# Designing an antibody Fv against a TNT 1-94 Pol protein

The target is the retrovirus-related Pol polyprotein from transposon TNT 1-94 of rosids, possibly a single domain of it.

Target sequence: MKKKYQGTTRAKRQQLQLLRSEFETLRMKSGELVTDYFSQTMAIVNKMRIHDNKTEDVTIVEKILRSMTPKFNFVVCSIGKSNDIDELSIDELQSSLLIHEHKINKQGK

Starting Fv, with heavy and light chains each numbered sequentially: VH: EVQLVQSGAEVKKPGESLKISCKGSGYSISIGVIGWVRQMPGKGLEWMGFILPRYSVINYAPSFQGQVTISADKSISTAYLQWSSLKASDTAMYYCARVTADSTSAFIESWGQGTLVTVSS VL: DIQMTQSPSSLSASVGDRVTITCRASQSVTDDLAWYQQKPGKAPKLLIYAADNLESGVPSRFSGSGSGTDFTLTISSLQPEDFATYYCQQSLESPFTFGQGTKVEIK

Co-folded model of the target and the binder:
């Protein structure tokens, strides 16, 4: 009973540590699509939230903004103009990035 | 009207540290983007990087990465540009800049008055 | 990095002349292009953003045009106070590079 319970708790802590490490090191790669980056990021976040429901949306937004490739720094500047507000939602951020990606990809062809 | 007020001119020797400031007047920098621009004597404008203090986002132009530190103190609406060890080649005018965007384009809507940094033996 | 190349590097013109300055990007910057004026000893000042939008308070003799890689700043009738250096800047992707500048001198 005691040994089985301790092994399960230890395995969960180790998995959470690996997930946090993955979250901290994940960055958008050159040429990567916004949808692919968000899918990877949210997959890690959702797994972390199963083990530990502490990761706030603002922390995720900050990480995403720090992880953008140079081609998306316009979106960072655009968000900076947002006034008095309010938390930027993950969905709003993704929408802004997708709009800018469409603009960039049209010009790249 | 919004103004960016920079710290005064500096005369330094190689190897010394320096931190220059840019304060928003009638404006909190916590809700905006502050850029830094270098102009070497007789030369053009060079983009150094920016800070978005609200989300603690900092980006450097590649040639300035590791050469300077951009930071801010939101509580006093002040952005900073900092060197740990100045070189003679750091002699230049340094502008801070309020960066804004419309729906399609970012641009510098207002500039600080500049801080002249002179590094000489 | 996107390189911005201005032409000419300098020019001399008379009061009343039409002046045209060009800016070429090494790759498309869409319309994410701004123009700045810098007078000697002064900080730069925004003239034009998003390629062709005149900033408030800027005289209507200034205009911008272009998209993609080729952009133009035009001064329709040069005035004595237009003696300055002019810079373009792209803002599509960081680093937000400037052109090398065009110095306009009054004859």
């Amino acid at each position: 009973m005691k040994k089985k319970y301790q092994g399960t708790t230890r395995a969960k802590r180790q998995q959470l540590q690996l997930l946090r490490s993955e979250f901290e090191t994940l960055r958008m790669k050159s040429g990567e699509l916004v949808t692919d980056y968000f899918s990877q990021t949210m997959a890690i976040v959702n797994k972390m939230r199963i083990h530990d429901n502490k990761t706030e949306d603002v922390t995720i937004v900050e990480k995403i903004l720090r992880s953008m490739t140079p081609k998306f720094n316009f979106v960072v500047c655009s968000i900076g103009k947002s006034n008095d507000i309010d938390e930027l939602s993950i969905d709003e951020l993704q929408s802004s990035l997708l709009i800018h990606e469409h603009k960039i990809n049209k010009q790249g062809k | 009207e919004v103004q960016l007020v920079q710290s005064g001119a500096e005369v330094k020797k190689p190897g010394e540290s320096l931190k220059i400031s840019c304060k928003g007047s009638g404006y909190s920098i916590s809700i905006g983007v502050i850029g830094w621009v270098r102009q070497m004597p007789g030369k053009g404008l060079e983009w150094m990087g920016f800070i978005l203090p609200r989300y603690s986002v900092i980006n450097y132009a590649p040639s300035f990465q590791g050469q300077v530190t951009i930071s801010a103190d939101k509580s006093i609406s002040t952005a900073y540009l900092q060197w740990s060890s100045l070189k003679a080649s750091d002699t230049a005018m340094y502008y801070c800049a309020r960066v804004t965007a419309d729906s399609t384009s970012a641009f510098i809507e207002s500039w600080g008055q500049g801080t002249l940094v002179t590094v000489s033996s | 990095d996107i390189q911005m190349t201005q032409s000419p590097s300098s020019l001399s013109a008379s009061v009343g002349d039409r002046v045209t300055i060009t800016c070429r990007a090494s790759q498309s910057v869409t319309d994410d292009l701004a123009w700045y004026q810098q007078k000697p000893g002064k900080a730069p000042k925004l003239l034009i953003y998003a390629a062709d939008n005149l900033e408030s308070g800027v005289p209507s003799r200034f205009s911008g045009s272009g998209s993609g890689t080729d952009f133009t700043l035009t001064i329709s009738s040069l005035q004595p106070e237009d003696f300055a250096t002019y810079y373009c800047q792209q803002s599509l992707e960081s680093p937000f590079t400037f052109g090398q500048g065009t110095k306009v001198e009054i004859k």

Every structure and binding effect described here is predicted by computation, not measured.

## The heavy and light loops together

What happens if we combine heavy Tyr55Val and Asn59Glu with light Asp32Leu and Phe96Tyr? The modelled interface deteriorates, so the starting design remains the parent sequence, the one we edit next. Heavy Tyr55 lay against target Val61, Glu62, Leu65 and Ile79, and light Asp32 formed a salt bridge with target Lys103. A smaller side chain and a lost charge could both matter, but the design has no reliable pose to inspect.

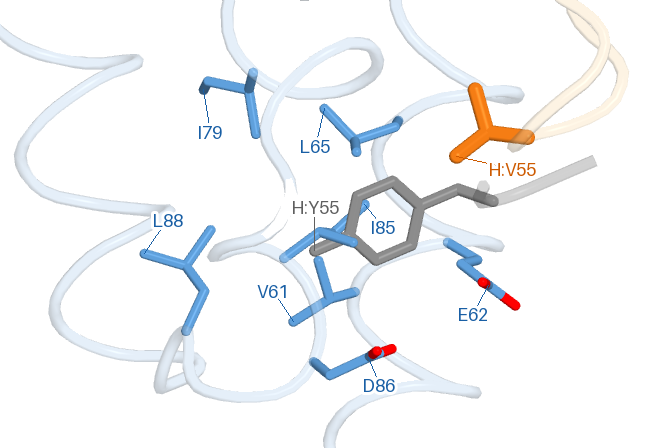
Heavy Tyr55Val near target Val61, Glu62, Leu65 and Ile79, with the old side chain gray, the new one orange and the target blue. These views use one predicted model apiece and draw its polar contacts as dashes; a bond that most other predictions lack is treated as absent in the text.

How about heavy Thr100Pro, Ala101Glu and Ala106Leu with light Ser28Lys? This set is computed to be strongly unfavorable. Heavy Ala101 and Ala106 sat against target Ser78 and Phe74, respectively. Larger residues may not fit there, and proline could distort the loop, though the new contacts are unknown.

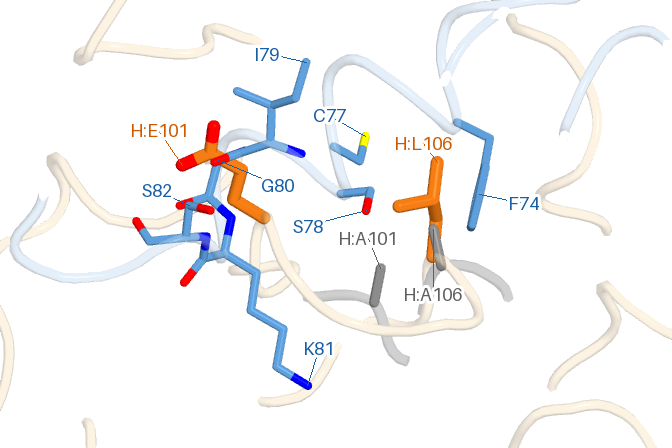
Heavy Ala101Glu and Ala106Leu overlaid on the parent's pose, near target Phe74, Ser78 and Lys81.

What does light Phe96Leu do alone? The modelled interface improves greatly, and this design becomes the parent sequence. The phenylalanine touched target Asn73 and Cys77, whereas leucine meets target Phe74. Heavy Trp47 and Phe50 also gain contact with that ring, although Phe50 leaves target Val76. The smaller hydrophobic side chain probably lets Phe74 settle between the two chains.

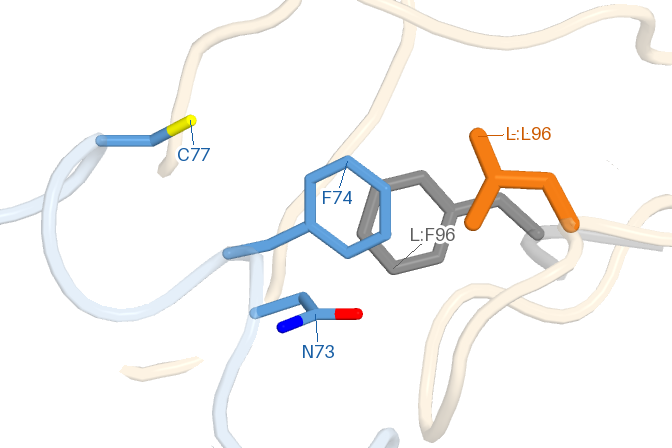
Light Phe96Leu beside target Asn73, Phe74 and Cys77.

## Heavy loops near target residues 77 to 86

Do heavy Arg54Lys and Thr100Gln make a difference? Predicted binding is about unchanged, and neither edit is kept. Where arginine only grazed the target, lysine donates a hydrogen bond to the backbone of target Asp86, while heavy position 100 stays peripheral. Heavy Ala106 loses contact with target Phe74, perhaps offsetting the gain.

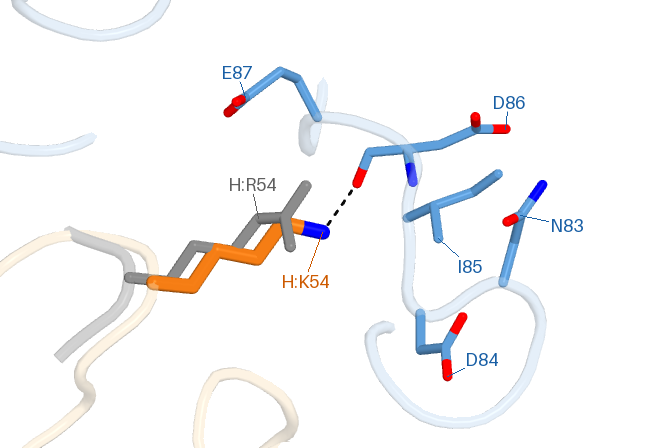
Heavy Arg54Lys beside target Asn83, Asp84 and Asp86.

Suppose we introduce two tyrosines, heavy Thr100Tyr and light Ser91Tyr? The pair is predicted to destabilize the complex severely. The threonine brushed target Cys77 and Lys81, and the serine brushed target Phe74. Crowding is plausible, since faint contact need not mean room for a ring, but no dependable pose confirms it.

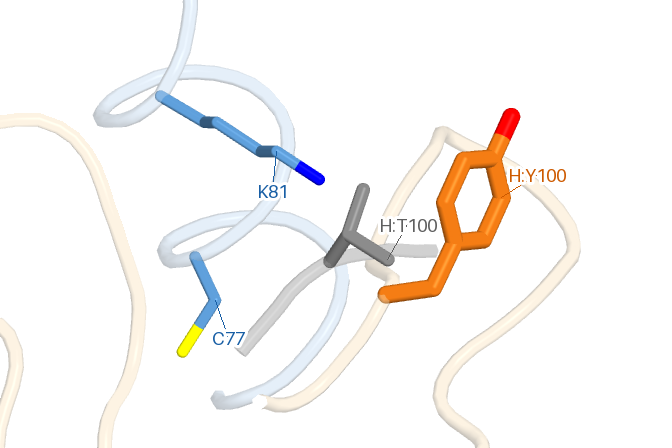
Heavy Thr100Tyr with target Cys77 and Lys81.

What would you expect from heavy Phe50Trp, Arg54Asn and Ala101Trp plus light Glu93Met? The modelled interface deteriorates sharply, leaving the antibody's placement uncertain. Heavy Phe50 rested on target Asn73 and Phe74, while heavy Ala101 fitted against target Cys77 and Ser78 and bonded to Lys81 through its backbone. Tryptophan may be too large at either site.

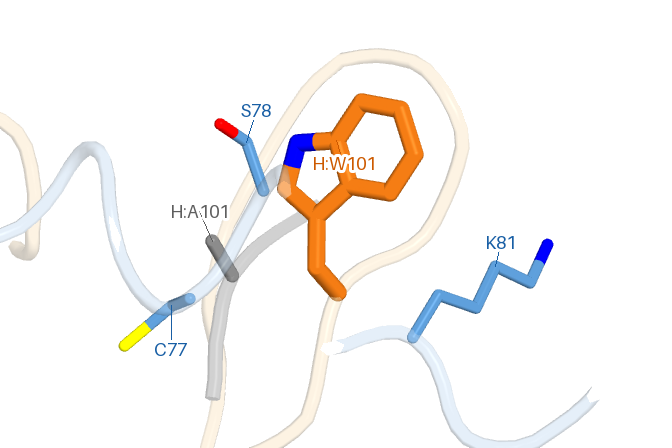
Heavy Ala101Trp with target Cys77, Ser78 and Lys81.

## Light loops at target Pro70, Lys103 and Gln107

And light Thr30Asn by itself? It is computed to be roughly neutral, so the parent sequence stands. Either side chain lies against target Gln107, which suggests a tolerant position. Elsewhere, heavy Ala101 loses its backbone hydrogen bond to target Lys81 at little apparent cost.

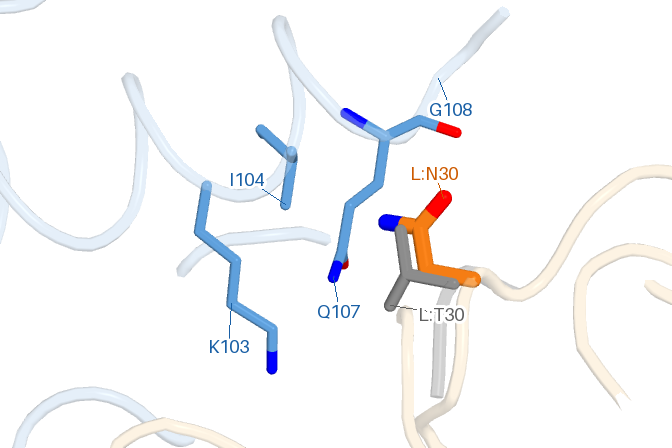
Light Thr30Asn near target Lys103, Ile104 and Gln107.

How does heavy Ser105Phe fare with light Ser94Met? The combination is computed to be highly unfavorable and yields no trustworthy pose. Heavy Ser105 hardly reached target Lys103, but light Ser94 was closely engaged, with a backbone-to-backbone hydrogen bond to target Pro70 and a hydrogen bond to target Asn73. Methionine adds length and removes the hydroxyl, making it a likely contributor.

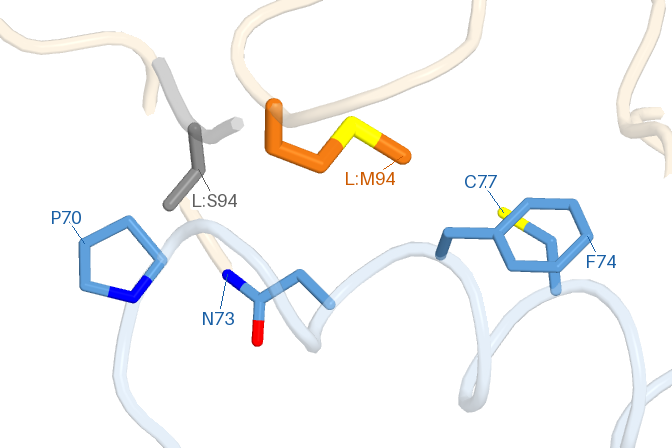
Light Ser94Met among target Pro70, Asn73 and Phe74.

What if light Asp32Leu is the only edit? It is predicted to destabilize the complex greatly. Aspartate paired with the positive charge of target Lys103, which leucine cannot do. The new geometry is uncertain, but the loss belongs to this position, and the missing salt bridge is the natural inference.

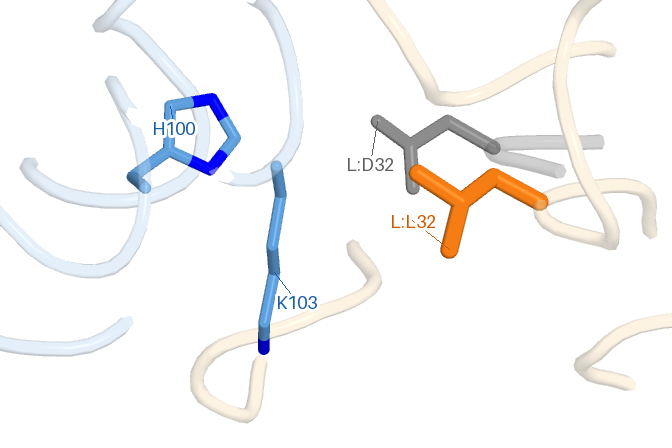
Light Asp32Leu with target His100 and Lys103.

## Heavy position 55 and the surrounding loops

Where do heavy Tyr55Arg and light Leu92Asp, Ser94Asn and Leu96Phe take us? The modelled interface deteriorates markedly. In the parent sequence, heavy Tyr55 covers target Val58, Val61, Glu62, Leu65 and Leu88 and bonds to the Leu88 backbone. Arginine may suit this largely hydrophobic patch poorly. However, the design also replaces light Ser94 and undoes light Phe96Leu, and it gives no clear pose to help separate these effects.

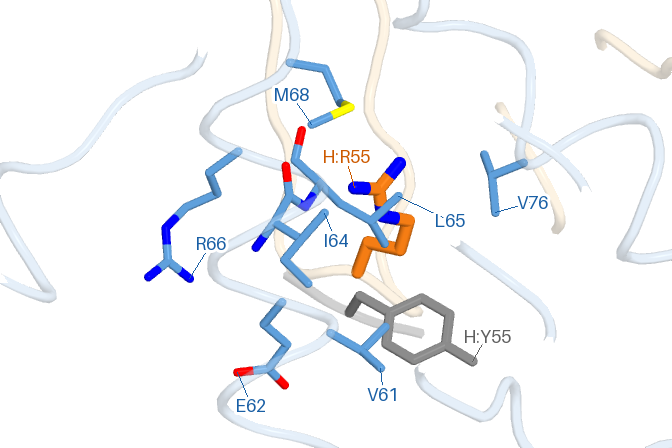
Heavy Tyr55Arg overlaid on the parent's pose, near target Val61, Glu62 and Leu65.

What about heavy Tyr55Arg with heavy Val99Leu, heavy Asp102Trp and light Ser91Gln? This design is computed to be very unfavorable, with its contacts unresolved. Besides removing the tyrosine, it enlarges heavy Val99, which touched target Phe74 and Cys77, and light Ser91, which skirted Phe74. The space around that ring may be overfilled.

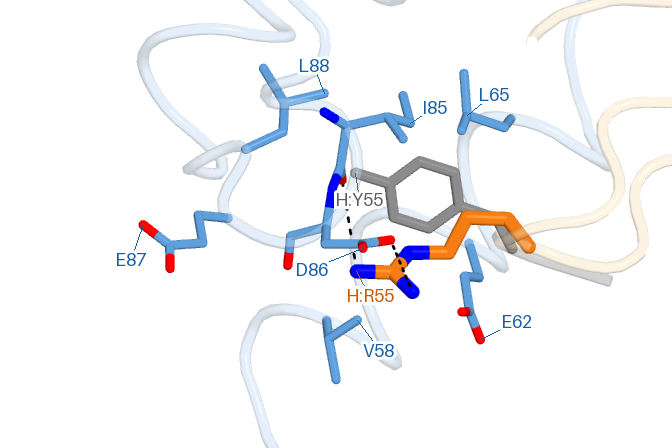
Heavy Tyr55Arg with target Val58, Glu62, Leu65 and Leu88.

And if heavy Tyr55Arg accompanies heavy Leu52Val, heavy Ala106Gln and light Ser28Lys? A large destabilization is predicted, again without a settled pose. Heavy Leu52 and Ala106 made nonpolar contacts with target Val76 and Phe74, respectively, which these edits could disturb, while light Ser28 had no lasting partner. Arginine at heavy 55 looks suspect, though it is never tested alone.

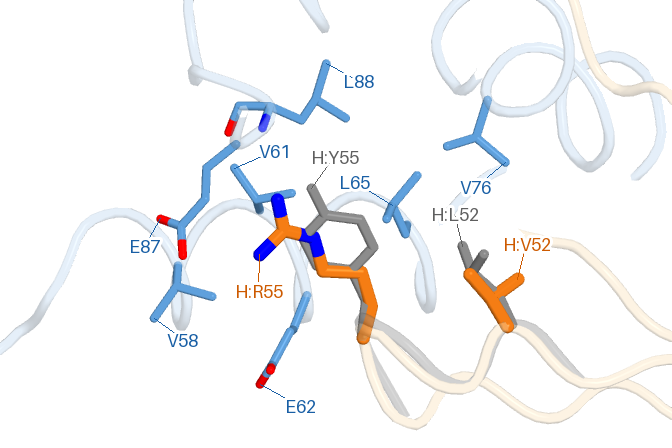
Heavy Tyr55Arg and Leu52Val overlaid on the parent's pose, near target Leu65, Val76 and Leu88.

## Polar contacts at target Asn83 and His100

What follows from pairing heavy Arg54Lys with heavy Thr104Asp? The pair is predicted to stabilize the complex, and both edits enter the parent sequence. Lysine replaces arginine's glancing contacts with a hydrogen bond to the backbone of target Asn83. The threonine engaged target Lys103; aspartate keeps the backbone hydrogen bond there but now touches and hydrogen-bonds to target His100. An acid plausibly suits these neighbors, and Arg54Lys earlier belonged to a neutral pair, but neither edit is isolated.

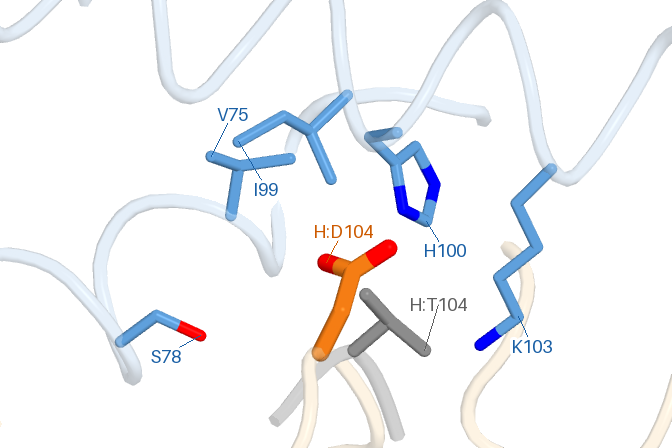
Heavy Thr104Asp near target Ser78, His100 and Lys103.

## Around target Leu65, Asn73 and Cys77

How do heavy Val33Asn and Ser105Val perform? They are computed to be unfavorable, and the parent sequence stays. Heavy Val33 touched target Val76 and Cys77, whereas asparagine retains only Cys77. The valine at heavy 105 remains marginal, like the serine, and neighboring Ala106 loses contact with target Cys77. Reduced packing may explain the result.

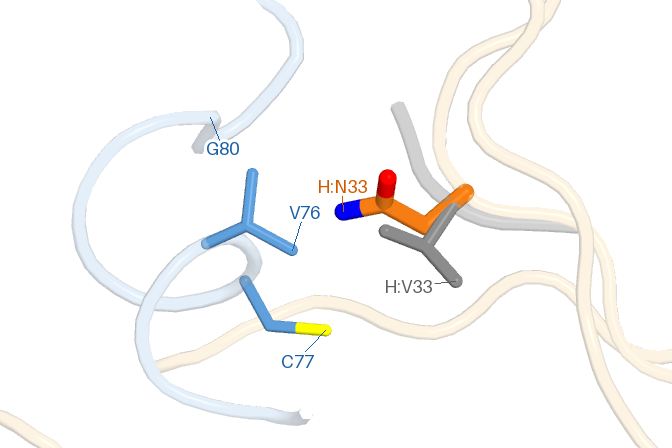
Heavy Val33Asn beside target Val76, Cys77 and Gly80.

What if heavy Val33Asn comes instead with heavy Ser56Lys, heavy Asn59Tyr and light Thr30Ile? The modelled interface improves, and all four edits join the parent sequence. Heavy Asn59 hydrogen-bonded to target Asn73; the longer tyrosine lies against that residue and bonds to the backbone of target Leu65. Light Ile30 keeps threonine's contacts with target Lys103 and Gln107, heavy Lys56 only skims target Glu62, and heavy Asn33 again lacks the target Val76 contact. Tyrosine's reach is an attractive explanation, but the credit belongs to the group.

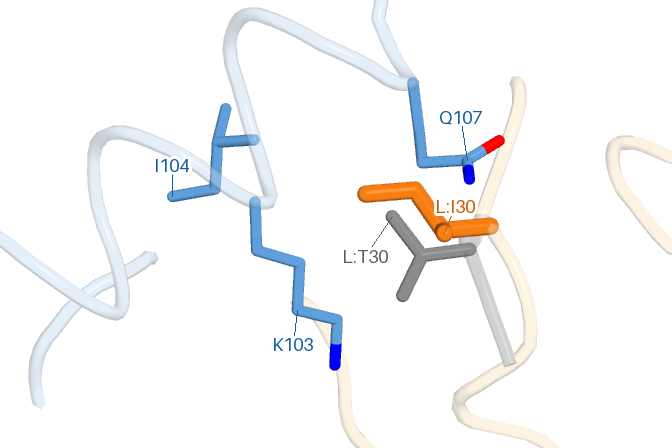
Light Thr30Ile with target Lys103, Ile104 and Gln107.

What do you predict for heavy Phe50Tyr with heavy Val57Gly? The modelled interface deteriorates substantially, and both are dropped. Tyrosine gains a hydrogen bond to target Asn73 but gives up phenylalanine's contact with target Phe74. Glycine loses valine's packing against target Leu65 and Arg66, and heavy Lys54 loses its bonds to the backbone of target Asp84 and Asp86. The new polar contacts apparently cannot repay these losses.

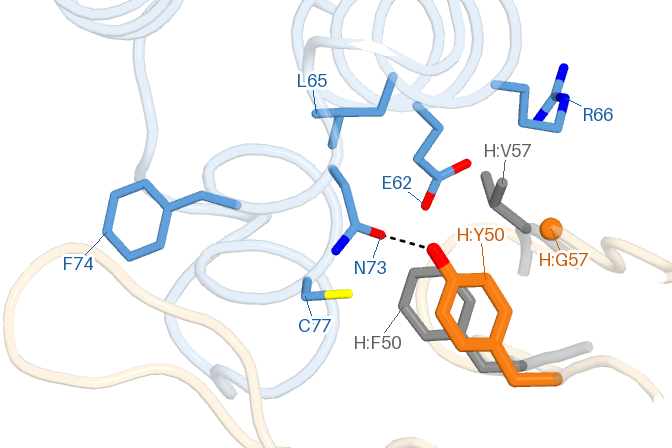
Heavy Phe50Tyr and Val57Gly near target Leu65, Arg66, Asn73 and Phe74.

How does light Ser94Ile behave alone? It is predicted to destabilize the complex strongly and is not kept. Isoleucine still touches target Asn73, but loses serine's hydrogen bonds to target Pro70 and Asn73 and its packing against Pro70 and Phe74. Since designs with methionine or polar asparagine here also fare poorly, small size probably matters along with the hydroxyl.

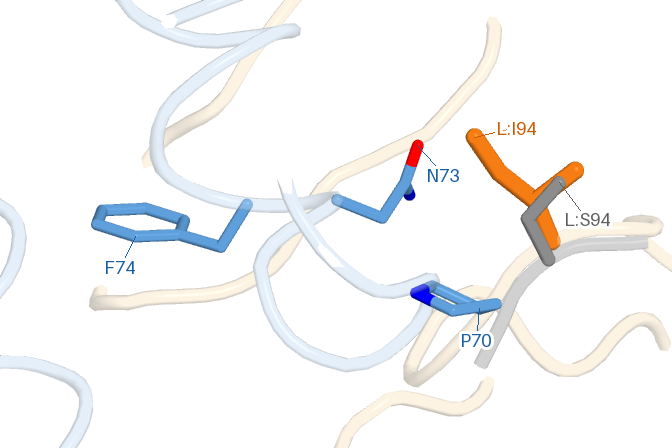
Light Ser94Ile beside target Pro70, Asn73 and Phe74.

## The whole interface

The best design carries heavy Val33Asn, Arg54Lys, Ser56Lys, Asn59Tyr and Thr104Asp with light Thr30Ile and Phe96Leu. Its interface is confidently modelled and computed to be far more favorable than the starting one.

Final sequence: VH: EVQLVQSGAEVKKPGESLKISCKGSGYSISIGNIGWVRQMPGKGLEWMGFILPKYKVIYYAPSFQGQVTISADKSISTAYLQWSSLKASDTAMYYCARVTADSDSAFIESWGQGTLVTVSS VL: DIQMTQSPSSLSASVGDRVTITCRASQSVIDDLAWYQQKPGKAPKLLIYAADNLESGVPSRFSGSGSGTDFTLTISSLQPEDFATYYCQQSLESPLTFGQGTKVEIK

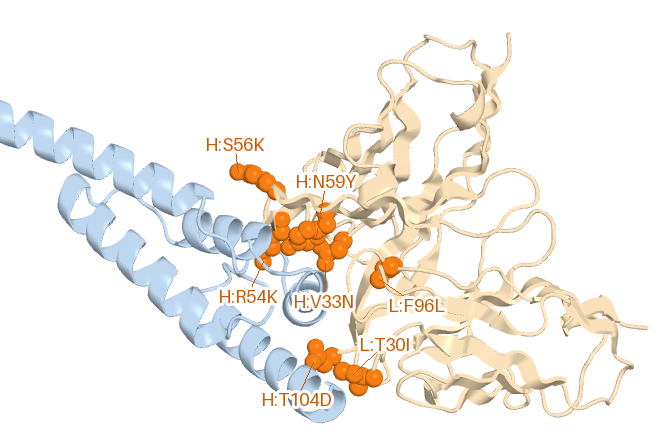
The final complex, with the target pale blue, the binder pale orange and side chains that differ from the start as orange spheres.

So what does this target want? The predictions favor a snug hydrophobic setting for target Phe74 and Cys77, with leucine at light 96 as the clearest gain, supported by heavy Phe50 and compact residues at heavy 99, 101 and 106. Around target Leu65, they favor keeping the ring of heavy Tyr55 and the nonpolar side chain of heavy Val57.

Among polar contacts, single edits give the firmest support to an acid at light 32, facing target Lys103, and a small serine at light 94, beside target Pro70 and Asn73. The favored designs also use heavy Lys54 and Tyr59 to bond to the target's backbone and heavy Asp104 to reach target His100, although that evidence comes from combined edits. Light 30 appears more permissive.

The predictions argue against removing the charge at light 32, enlarging light 94 or restoring an aromatic ring at light 96. Less certainly, they also discourage stripping nonpolar contacts from the target's Leu65 patch and crowding the third heavy loop with bulky side chains.